# Designing a nanobody against a DUF4376 domain-containing protein from Parabacteroides

Target sequence: MELTLKDRVLILNNVLPMYDSRKNIGLKISVTDKIKLSDTEQKDIVTTPVGNGEFEVSFKTVDAMTGIKSFDFTDDELMYLKQRVDFIDRNGMFSAETIESYTKILDEPFVSADKQAEWNKAQGMDTEQ

Starting nanobody, numbered sequentially rather than by an antibody scheme: QVQLQESGGGLVQAGGSLRLSCAASGRTDNVSTMGWFRQAPGKEREFVATIWLNLPITYYTDSVKGRFTISRDNAKNTVYLQMNSLKPDDTAVYYCAALSGASLSLRSSKSYNYWGQGTQVTVSS

Computed backbone of the complex, before any changes:
């Protein structure tokens, strides 16, 4: 799965929950260890003033926004990520800033055909008719 | 819903220290970010500090950098603001804020959908 720095930050802070079941926290830890930011990568996260003493989080370089690293998730990790993004969607928490990153997670194929069929069925994409 | 409860405010002499706490309760599983804002009399509410809970990256307004530290309790949904070297200009009502969901605009008050009632901090000269 190819992820930008922005994608990884959104997964780490917004997709992965602070609390979950013991099994799911194990999956969170495994995903976190794969995609956690290095000290150098953290320097690319910067605050930008927007007036009235307010500012936004931004990424320092175009490479931080568009730079891609490849990560291999197990099907169990990917299922967890998809379920978390689906929860965010069902609660109306997509935004223009996050929709590209979240859709990338939803669209990533499983390695196992059985797992892909399980996900498709849960989403009502069963082609059996 | 998320409920936020601030504590730790009070009266302190200039140069002194206070530690504010904010406990989050209720449906906290989707709280990604917590922060502190403050409002002095006759002024607009302004950003002080924010923390990303799962990626503990912190941001501060320039006037508090090096004096204030935001942190969290890993075992609880509690965020702290350690305020050192306090100045009379830090006098304000301090509000805890939480974001349930996702945003990259973490220092805008408009990004936060839950707020506490506030705690008064008064710094005398």
């Amino acid at each position: 799965m190819e992820l930008t720095l922005k994608d990884r930050v959104l997964i780490l802070n917004n997709v992965l929950p602070m609390y979950d079941s013991r099994k799911n926290i194990g999956l969170k830890i495994s995903v976190t260890d794969k995609i956690k930011l290095s000290d150098t990568e953290q320097k690319d996260i910067v605050t930008t003033p927007v007036g009235n003493g307010e500012f936004e989080v931004s990424f320092k370089t175009v490479d931080a926004m568009t730079g891609i690293k490849s990560f291999d998730f197990t099907d169990d990790e990917l299922m967890y990520l998809k379920q978390r993004v689906d929860f965010i969607d069902r609660n109306g928490m997509f935004s223009a800033e996050t929709i590209e990153s979240y859709t990338k997670i939803l669209d990533e194929p499983f390695v196992s055909a059985d797992k892909q069929a399980e996900w498709n069925k849960a989403q009502g994409m069963d082609t059996e008719q | 819903q998320v409920q936020l409860q601030e504590s730790g405010g009070g009266l302190v002499q200039a140069g002194g220290s206070l530690r504010l706490s904010c406990a989050a309760s209720g449906r906290t599983d989707n709280v990604s970010t917590m922060g502190w804002f403050r409002q002095a009399p006759g002024k607009e509410r302004e950003f002080v500090a924010t923390i990303w809970l799962n990626l503990p990256i912190t941001y501060y307004t320039d006037s508090v950098k090096g004096r204030f530290t935001i942190s969290r309790d890993n075992a609880k949904n509690t965020v702290y603001l350690q305020m050192n070297s306090l100045k009379p200009d830090d006098t304000a009502v301090y509000y805890c804020a939480a974001l349930s969901g996702a945003s990259l605009s973490l220092r805008s008050s408009k990004s936060y959908n839950y707020w506490g009632q506030g705690t008064q901090v008064t710094v005398s000269s």

All structures and binding effects described here are computed, not measured.

## Round 1: Ala102 to Gly and Arg107 to Met

In the binder's CDR3 loop, Ala102 rests against target Asn14, while Arg107 lies on target Thr47 and Phe55 and shares a backbone hydrogen bond with Phe55. What happens when both change?

Result: Predicted affinity decreases, and no reliable binding pose emerges. This round alone cannot separate the two mutations.

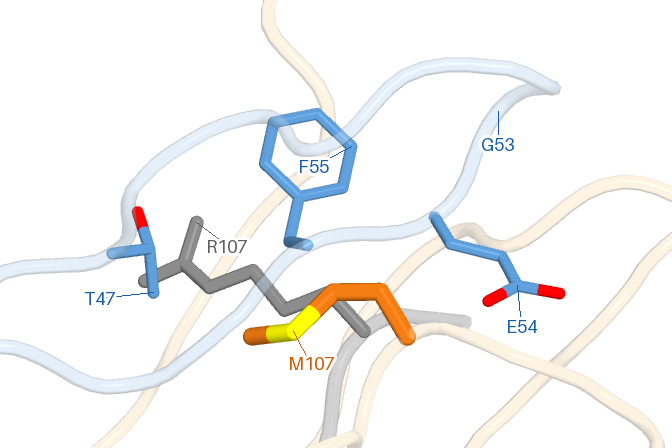
Arg107 to Met near target Thr47, Gly53, Glu54 and Phe55, with the old side chain gray, the new one orange and target residues blue. Only one of the repeated predictions is pictured each time, with dashes for its possible hydrogen bonds; the description keeps to bonds found in a majority of the models.

## Round 2: Ala102 to Gly

How does the starting design respond if only binder Ala102 changes, giving up its methyl group beside target Asn14?

Result: Predicted affinity decreases sharply, leaving the pose uncertain. Glycine may cost some packing and make CDR3 too flexible here.

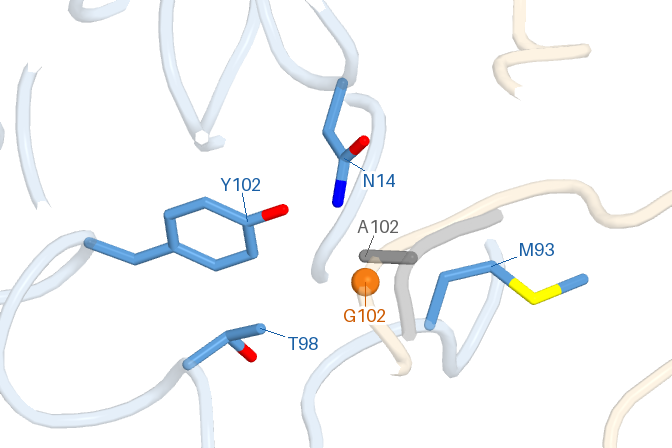
Ala102 to Gly near target Asn14, Met93, Thr98 and Tyr102.

## Round 3: Leu55 to Ile

Binder Leu55, in CDR2, nestles against Val9 and Leu12 on a target helix. Does it matter which isomer sits there?

Result: There is a large decrease in predicted affinity, with no dependable pose. Isoleucine is similarly hydrophobic but branches closer to the backbone, a shape that may fit this helix poorly.

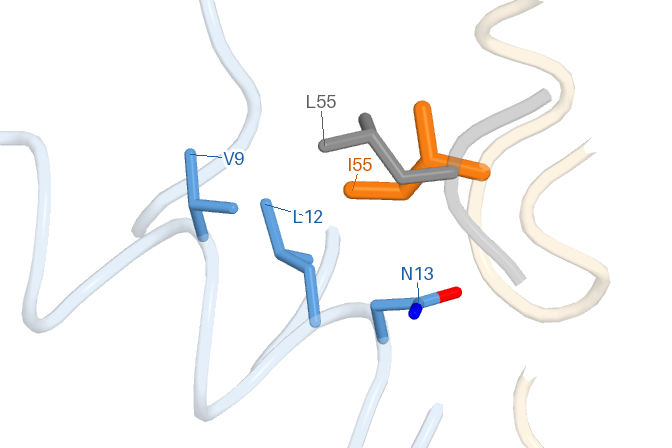
Leu55 to Ile, laid onto the earlier design's pose, near target Val9, Leu12 and Asn13.

## Round 4: Arg107 to Met

Binder Arg107 stretches across target Thr47 and Phe55. What does a long, uncharged side chain do there on its own?

Result: Predicted affinity decreases greatly, and the binder finds no clear placement. Methionine would seem suited to a phenylalanine neighbor, so the contacts do not explain this loss.

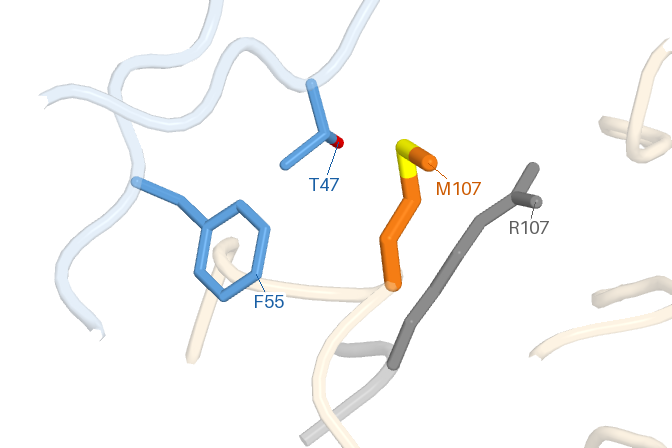
Arg107 to Met near target Thr47 and Phe55.

## Round 5: Tyr59 to Ser

The binder's Tyr59, in CDR2, covers Ile45, Thr47 and Val57 on the target's strands. How does a small hydroxyl side chain compare?

Result: Predicted affinity decreases, and the pose is in doubt. Serine probably cannot cover this largely hydrophobic surface as the ring does.

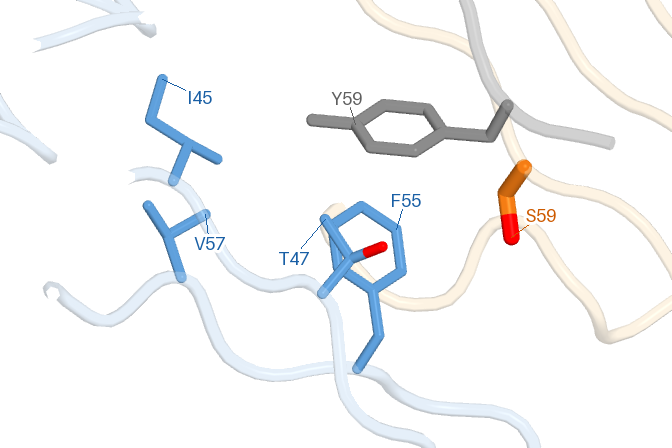
Tyr59 to Ser near target Ile45, Thr47, Phe55 and Val57.

## Round 6: Thr33 to Ser

Binder Thr33, in CDR1, only grazes target Asn13. What follows from removing its methyl group?

Result: The mutation decreases predicted affinity and yields no trustworthy pose. So faint a contact hardly explains this; the branched side chain may instead support the binder's own structure.

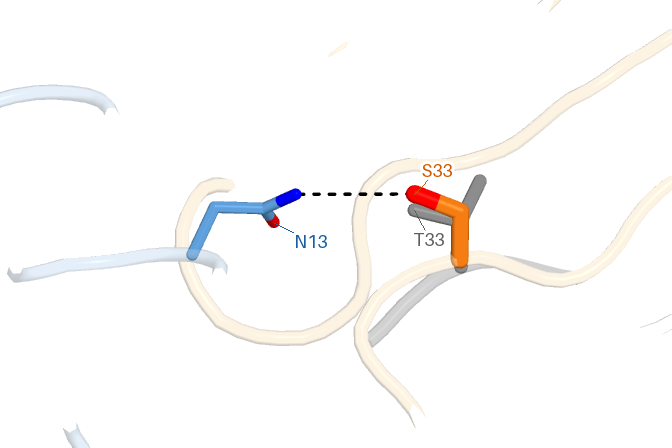
Thr33 to Ser near target Asn13.

## Round 7: Arg107 to Gly

Binder Arg107 touches target Thr47 and Phe55, and its backbone pairs with that of Phe55. What if the side chain goes altogether?

Result: Predicted affinity increases greatly, making this the best design so far. Gly107 keeps the backbone bond. Binder Trp52, Tyr59 and Lys76 gain packing on target Ile45, Phe55 and Met18, respectively, while binder Asn54 loses hydrogen bonds to target Leu16 and Lys28, and binder Asn77 loses one to target Tyr19.

Since methionine fares badly here, removing bulk or freeing the backbone probably matters more than removing charge, perhaps letting the binder settle against the strands. Gly107 is carried forward.

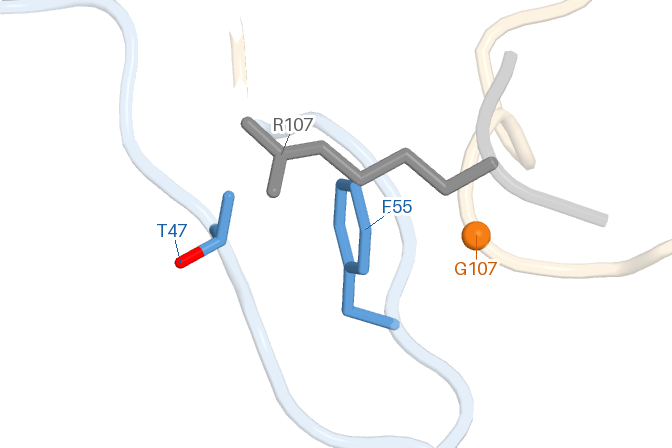
Arg107 to Gly near target Thr47 and Phe55.

## Round 8: Ser105 to Ala

In the Gly107 design, binder Ser105 of CDR3 brushes target Phe55, Glu56 and Glu97. What is its hydroxyl worth?

Result: Predicted affinity is essentially unchanged, so serine stays. Alanine makes the same light contacts, suggesting that the hydroxyl contributes little.

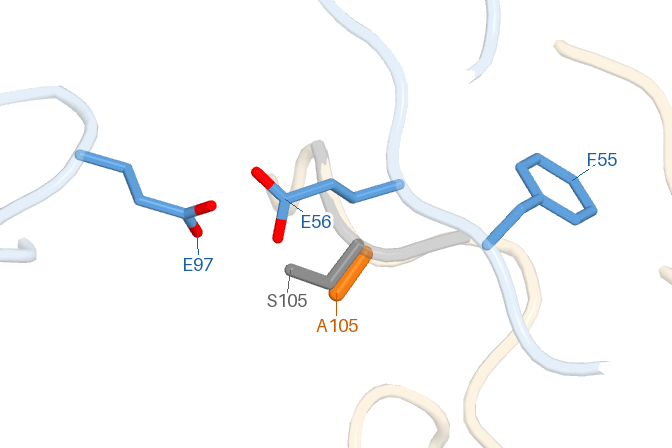
Ser105 to Ala near target Phe55, Glu56 and Glu97.

## Round 9: Ser103 to Gly

Nearby in CDR3, binder Ser103 makes only glancing contact with target Glu97. How does glycine compare?

Result: A large decrease in predicted affinity follows. Gly103 skims target Asn14 instead, binder Ser32 loses hydrogen bonds to target Asn13 and Asn14, and binder Trp52 leaves target Ile45. New contacts with target Leu16, Met18 and Phe87 do not compensate. Such scattered changes suggest that serine helps hold the loop in shape.

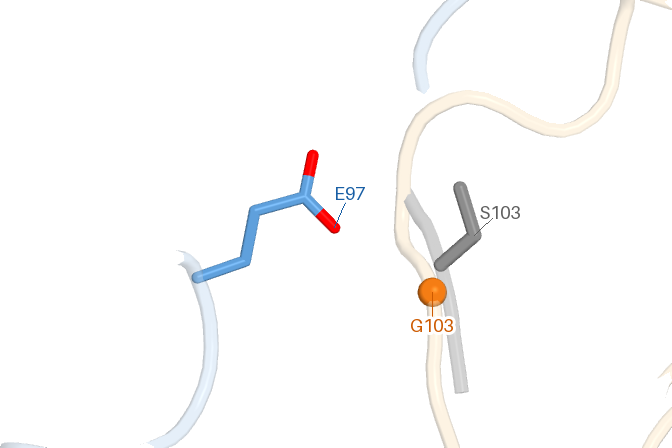
Ser103 to Gly near target Glu97.

## Round 10: Tyr59 to Val and Ser108 to His

Binder Tyr59 now spans target Ile45, Thr47, Phe55 and Val57, and Ser108 in CDR3 hydrogen-bonds to target Glu54. What comes of shrinking one and enlarging the other?

Result: Together they decrease predicted affinity. His108 keeps the Glu54 bond, touches target Val50 and bonds to the backbone of target Phe55, but Val59 reaches only target Val57. Binder Leu104 and Leu106 also lose packing, though binder Ile57 gains some. Losing the ring is a plausible cause, given round 5, but neither mutation is isolated.

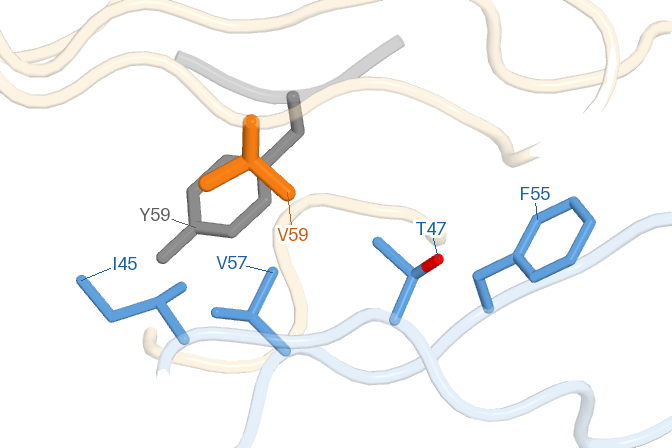
Tyr59 to Val near target Ile45, Thr47, Phe55 and Val57.

## Round 11: Leu104 to Ile

Binder Leu104, in CDR3, sits against target Lys6, Val57 and Phe59, and its backbone hydrogen-bonds to Val57 and Glu97. What does moving its branch point do?

Result: Predicted affinity decreases steeply, with no convincing pose. A branch next to the backbone may crowd the site where those bonds form.

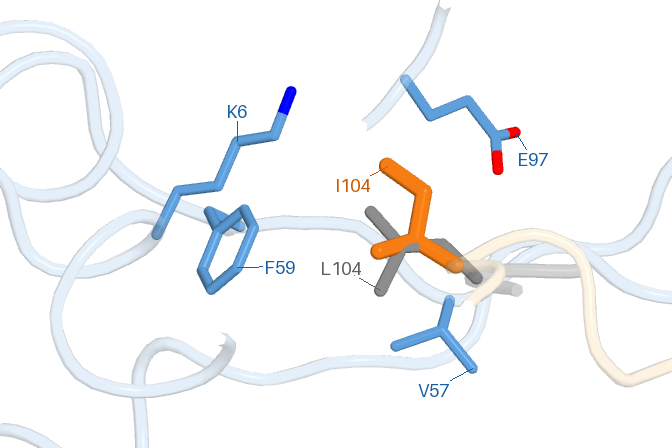
Leu104 to Ile near target Lys6, Val57, Phe59 and Glu97.

## Round 12: Gly101 to Thr

The backbone of binder Gly101, in CDR3, hydrogen-bonds to target Asn14. What happens when a side chain is added?

Result: Predicted affinity decreases greatly, and the pose cannot be established. Threonine may lack room, or may resist a backbone shape that glycine adopts easily.

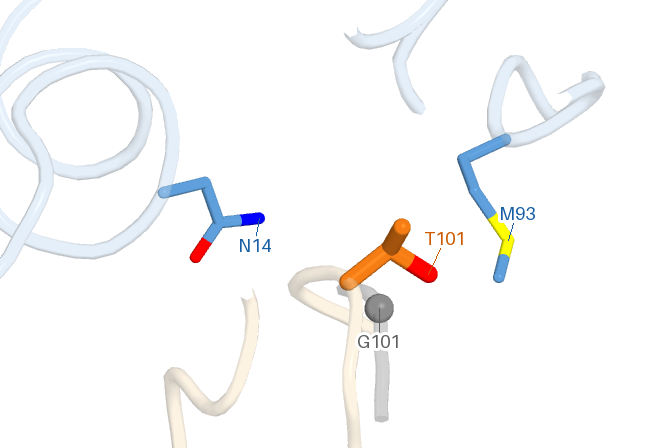
Gly101 to Thr near target Asn14 and Met93.

## Round 13: Leu104 to Pro

Binder Leu104 combines packing on target Lys6, Val57 and Phe59 with backbone bonds to Val57 and Glu97. How does a rigid residue fare here?

Result: The decrease in predicted affinity is large, and no reliable pose appears. Proline has no amide hydrogen to donate and restricts the backbone, probably disrupting the pairing with the target strand.

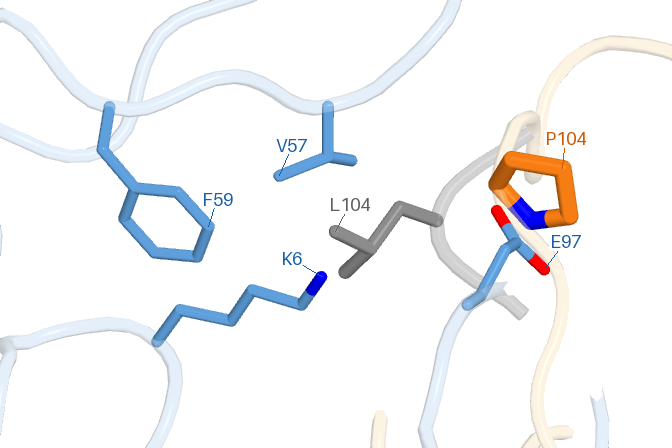
Leu104 to Pro, laid onto the earlier design's pose, near target Lys6, Val57, Phe59 and Glu97.

## Round 14: Asn30 to Phe and Asn54 to Arg

Binder Asn30, in CDR1, has no lasting target contact, while Asn54, in CDR2, touches and hydrogen-bonds to target Asn13. What do two larger residues bring?

Result: Predicted affinity increases, and both mutations join Gly107 in the best design so far. Phe30 settles onto target Phe87, Ile88, Asn91 and Met93. Arg54 keeps the Asn13 contacts and adds a bond to the backbone of target Asn14. Binder Leu55 gains a backbone bond to target Asn13, and binder Asn74 engages target Met18 and Tyr19 as binder Lys76 leaves Met18.

Covering a mostly hydrophobic patch and extending the hydrogen bonding could both help; their shares are unknown.

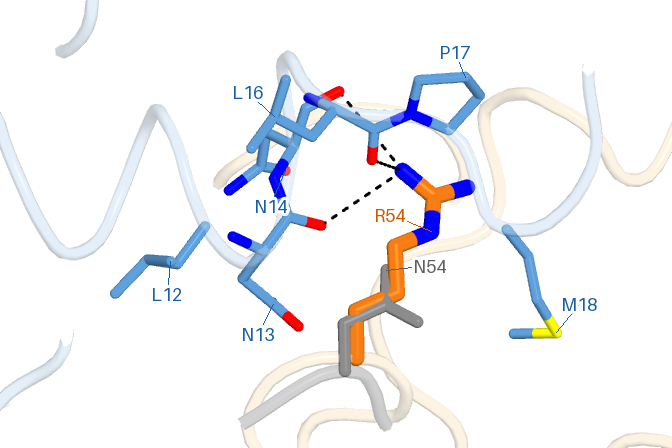
Asn54 to Arg near target Leu12, Asn13, Asn14, Leu16, Pro17 and Met18.

## Round 15: Leu104 to Arg and Ser108 to Lys

Binder Leu104 still lies on target Lys6, Val57 and Phe59, and binder Ser108 now just skims target Glu54. What effect do two positive charges have?

Result: Predicted affinity stays about the same, and neither mutation is kept. Arg104 forms salt bridges with target Glu56 and Glu97 and retains both backbone bonds, but gives up packing on Lys6 and Phe59. Lys108 leans on Glu54, and binder Ser32 loses its bond to target Asn14.

Gains and losses may cancel. Like leucine, arginine has an amide hydrogen and no branch beside the backbone, which may explain why it is tolerated in this pair.

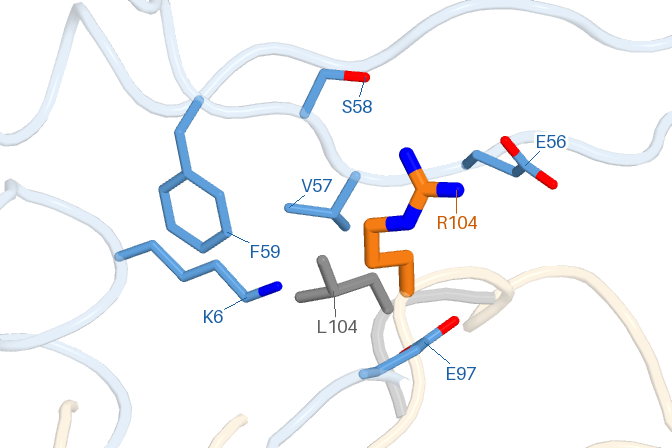
Leu104 to Arg near target Lys6, Glu56, Val57, Ser58, Phe59 and Glu97.

## Round 16: Ala102 to Tyr

Binder Ala102 now lightly touches target Leu10, Asn14, Ser95, Glu97, Thr98 and Tyr102. How does an aromatic ring fare among them?

Result: Predicted affinity increases, so the mutation is added to the best design so far. The binder's new Tyr102 fits against target Lys6, Leu10, Glu97 and Thr98, although binder Ser32 and Leu104 lose hydrogen bonds to target Asn14 and Glu97, respectively. The ring probably fills space that alanine leaves open, consistent with glycine's poor showing here.

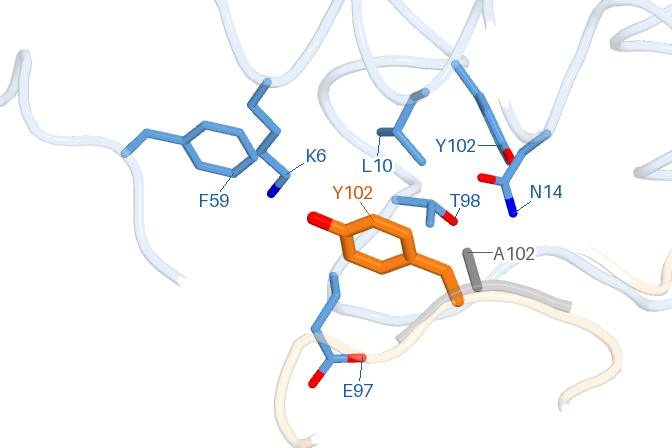
Ala102 to Tyr near target Lys6, Leu10, Asn14, Phe59, Glu97, Thr98 and Tyr102.

## Round 17: Thr33 to Val

Binder Thr33 remains in faint contact with target Asn13. What if a methyl replaces its hydroxyl?

Result: Predicted affinity holds roughly steady, and threonine stays. Val33 also grazes Asn13; binder Ser108 gains packing on target Glu54, while binder Arg54 loses its bond to target Asn14. Taken with round 6, this suggests that the branched shape matters more than the hydroxyl.

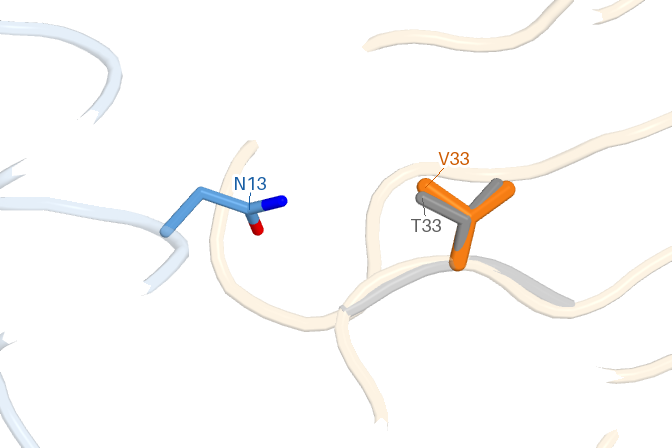
Thr33 to Val near target Asn13.

## What this target wants from a binder

The best design overall comes from round 16 and carries Asn30 to Phe, Asn54 to Arg, Ala102 to Tyr and Arg107 to Gly. Its interface is confidently modelled, and its predicted affinity is far above that of the starting design.

Final sequence: QVQLQESGGGLVQAGGSLRLSCAASGRTDFVSTMGWFRQAPGKEREFVATIWLRLPITYYTDSVKGRFTISRDNAKNTVYLQMNSLKPDDTAVYYCAALSGYSLSLGSSKSYNYWGQGTQVTVSS

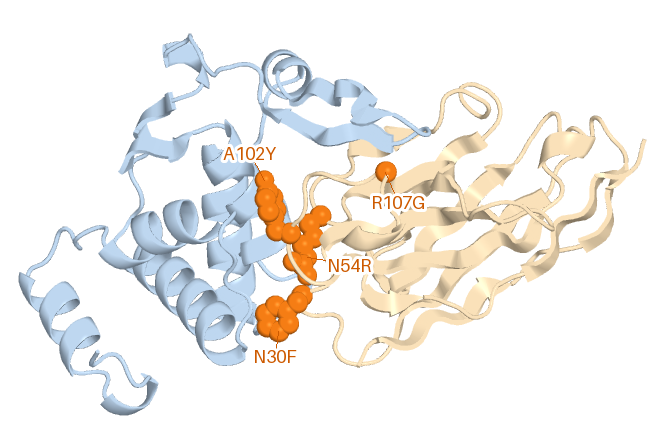
The final complex, with the target pale blue, the binder pale orange and side chains that differ from the start as orange spheres.

Along the target's strands, the predictions favor backbone pairing from binder position 104 to Val57, with leucine at 104, glycine at 107 and a broad ring at 59. Binder Phe47, Trp52 and Leu106 complete this hydrophobic cover.

Against the helices, they favor leucine at binder position 55 and tyrosine at 102. Phenylalanine at 30, on the patch around target Phe87, and arginine at 54, bonding to target Asn13 and Asn14, are favored as a pair. Gly101, Ser103 and a branched residue at 33 appear to support the binder's loops.

The predictions argue against isoleucine at binder position 55, isoleucine or proline at 104, methionine at 107, threonine at 101, glycine at 102 or 103, and serine at 33 or 59. The added charges at 104 and 108 bring no net predicted gain, while well-fitted packing and intact backbone hydrogen bonds appear to count for more.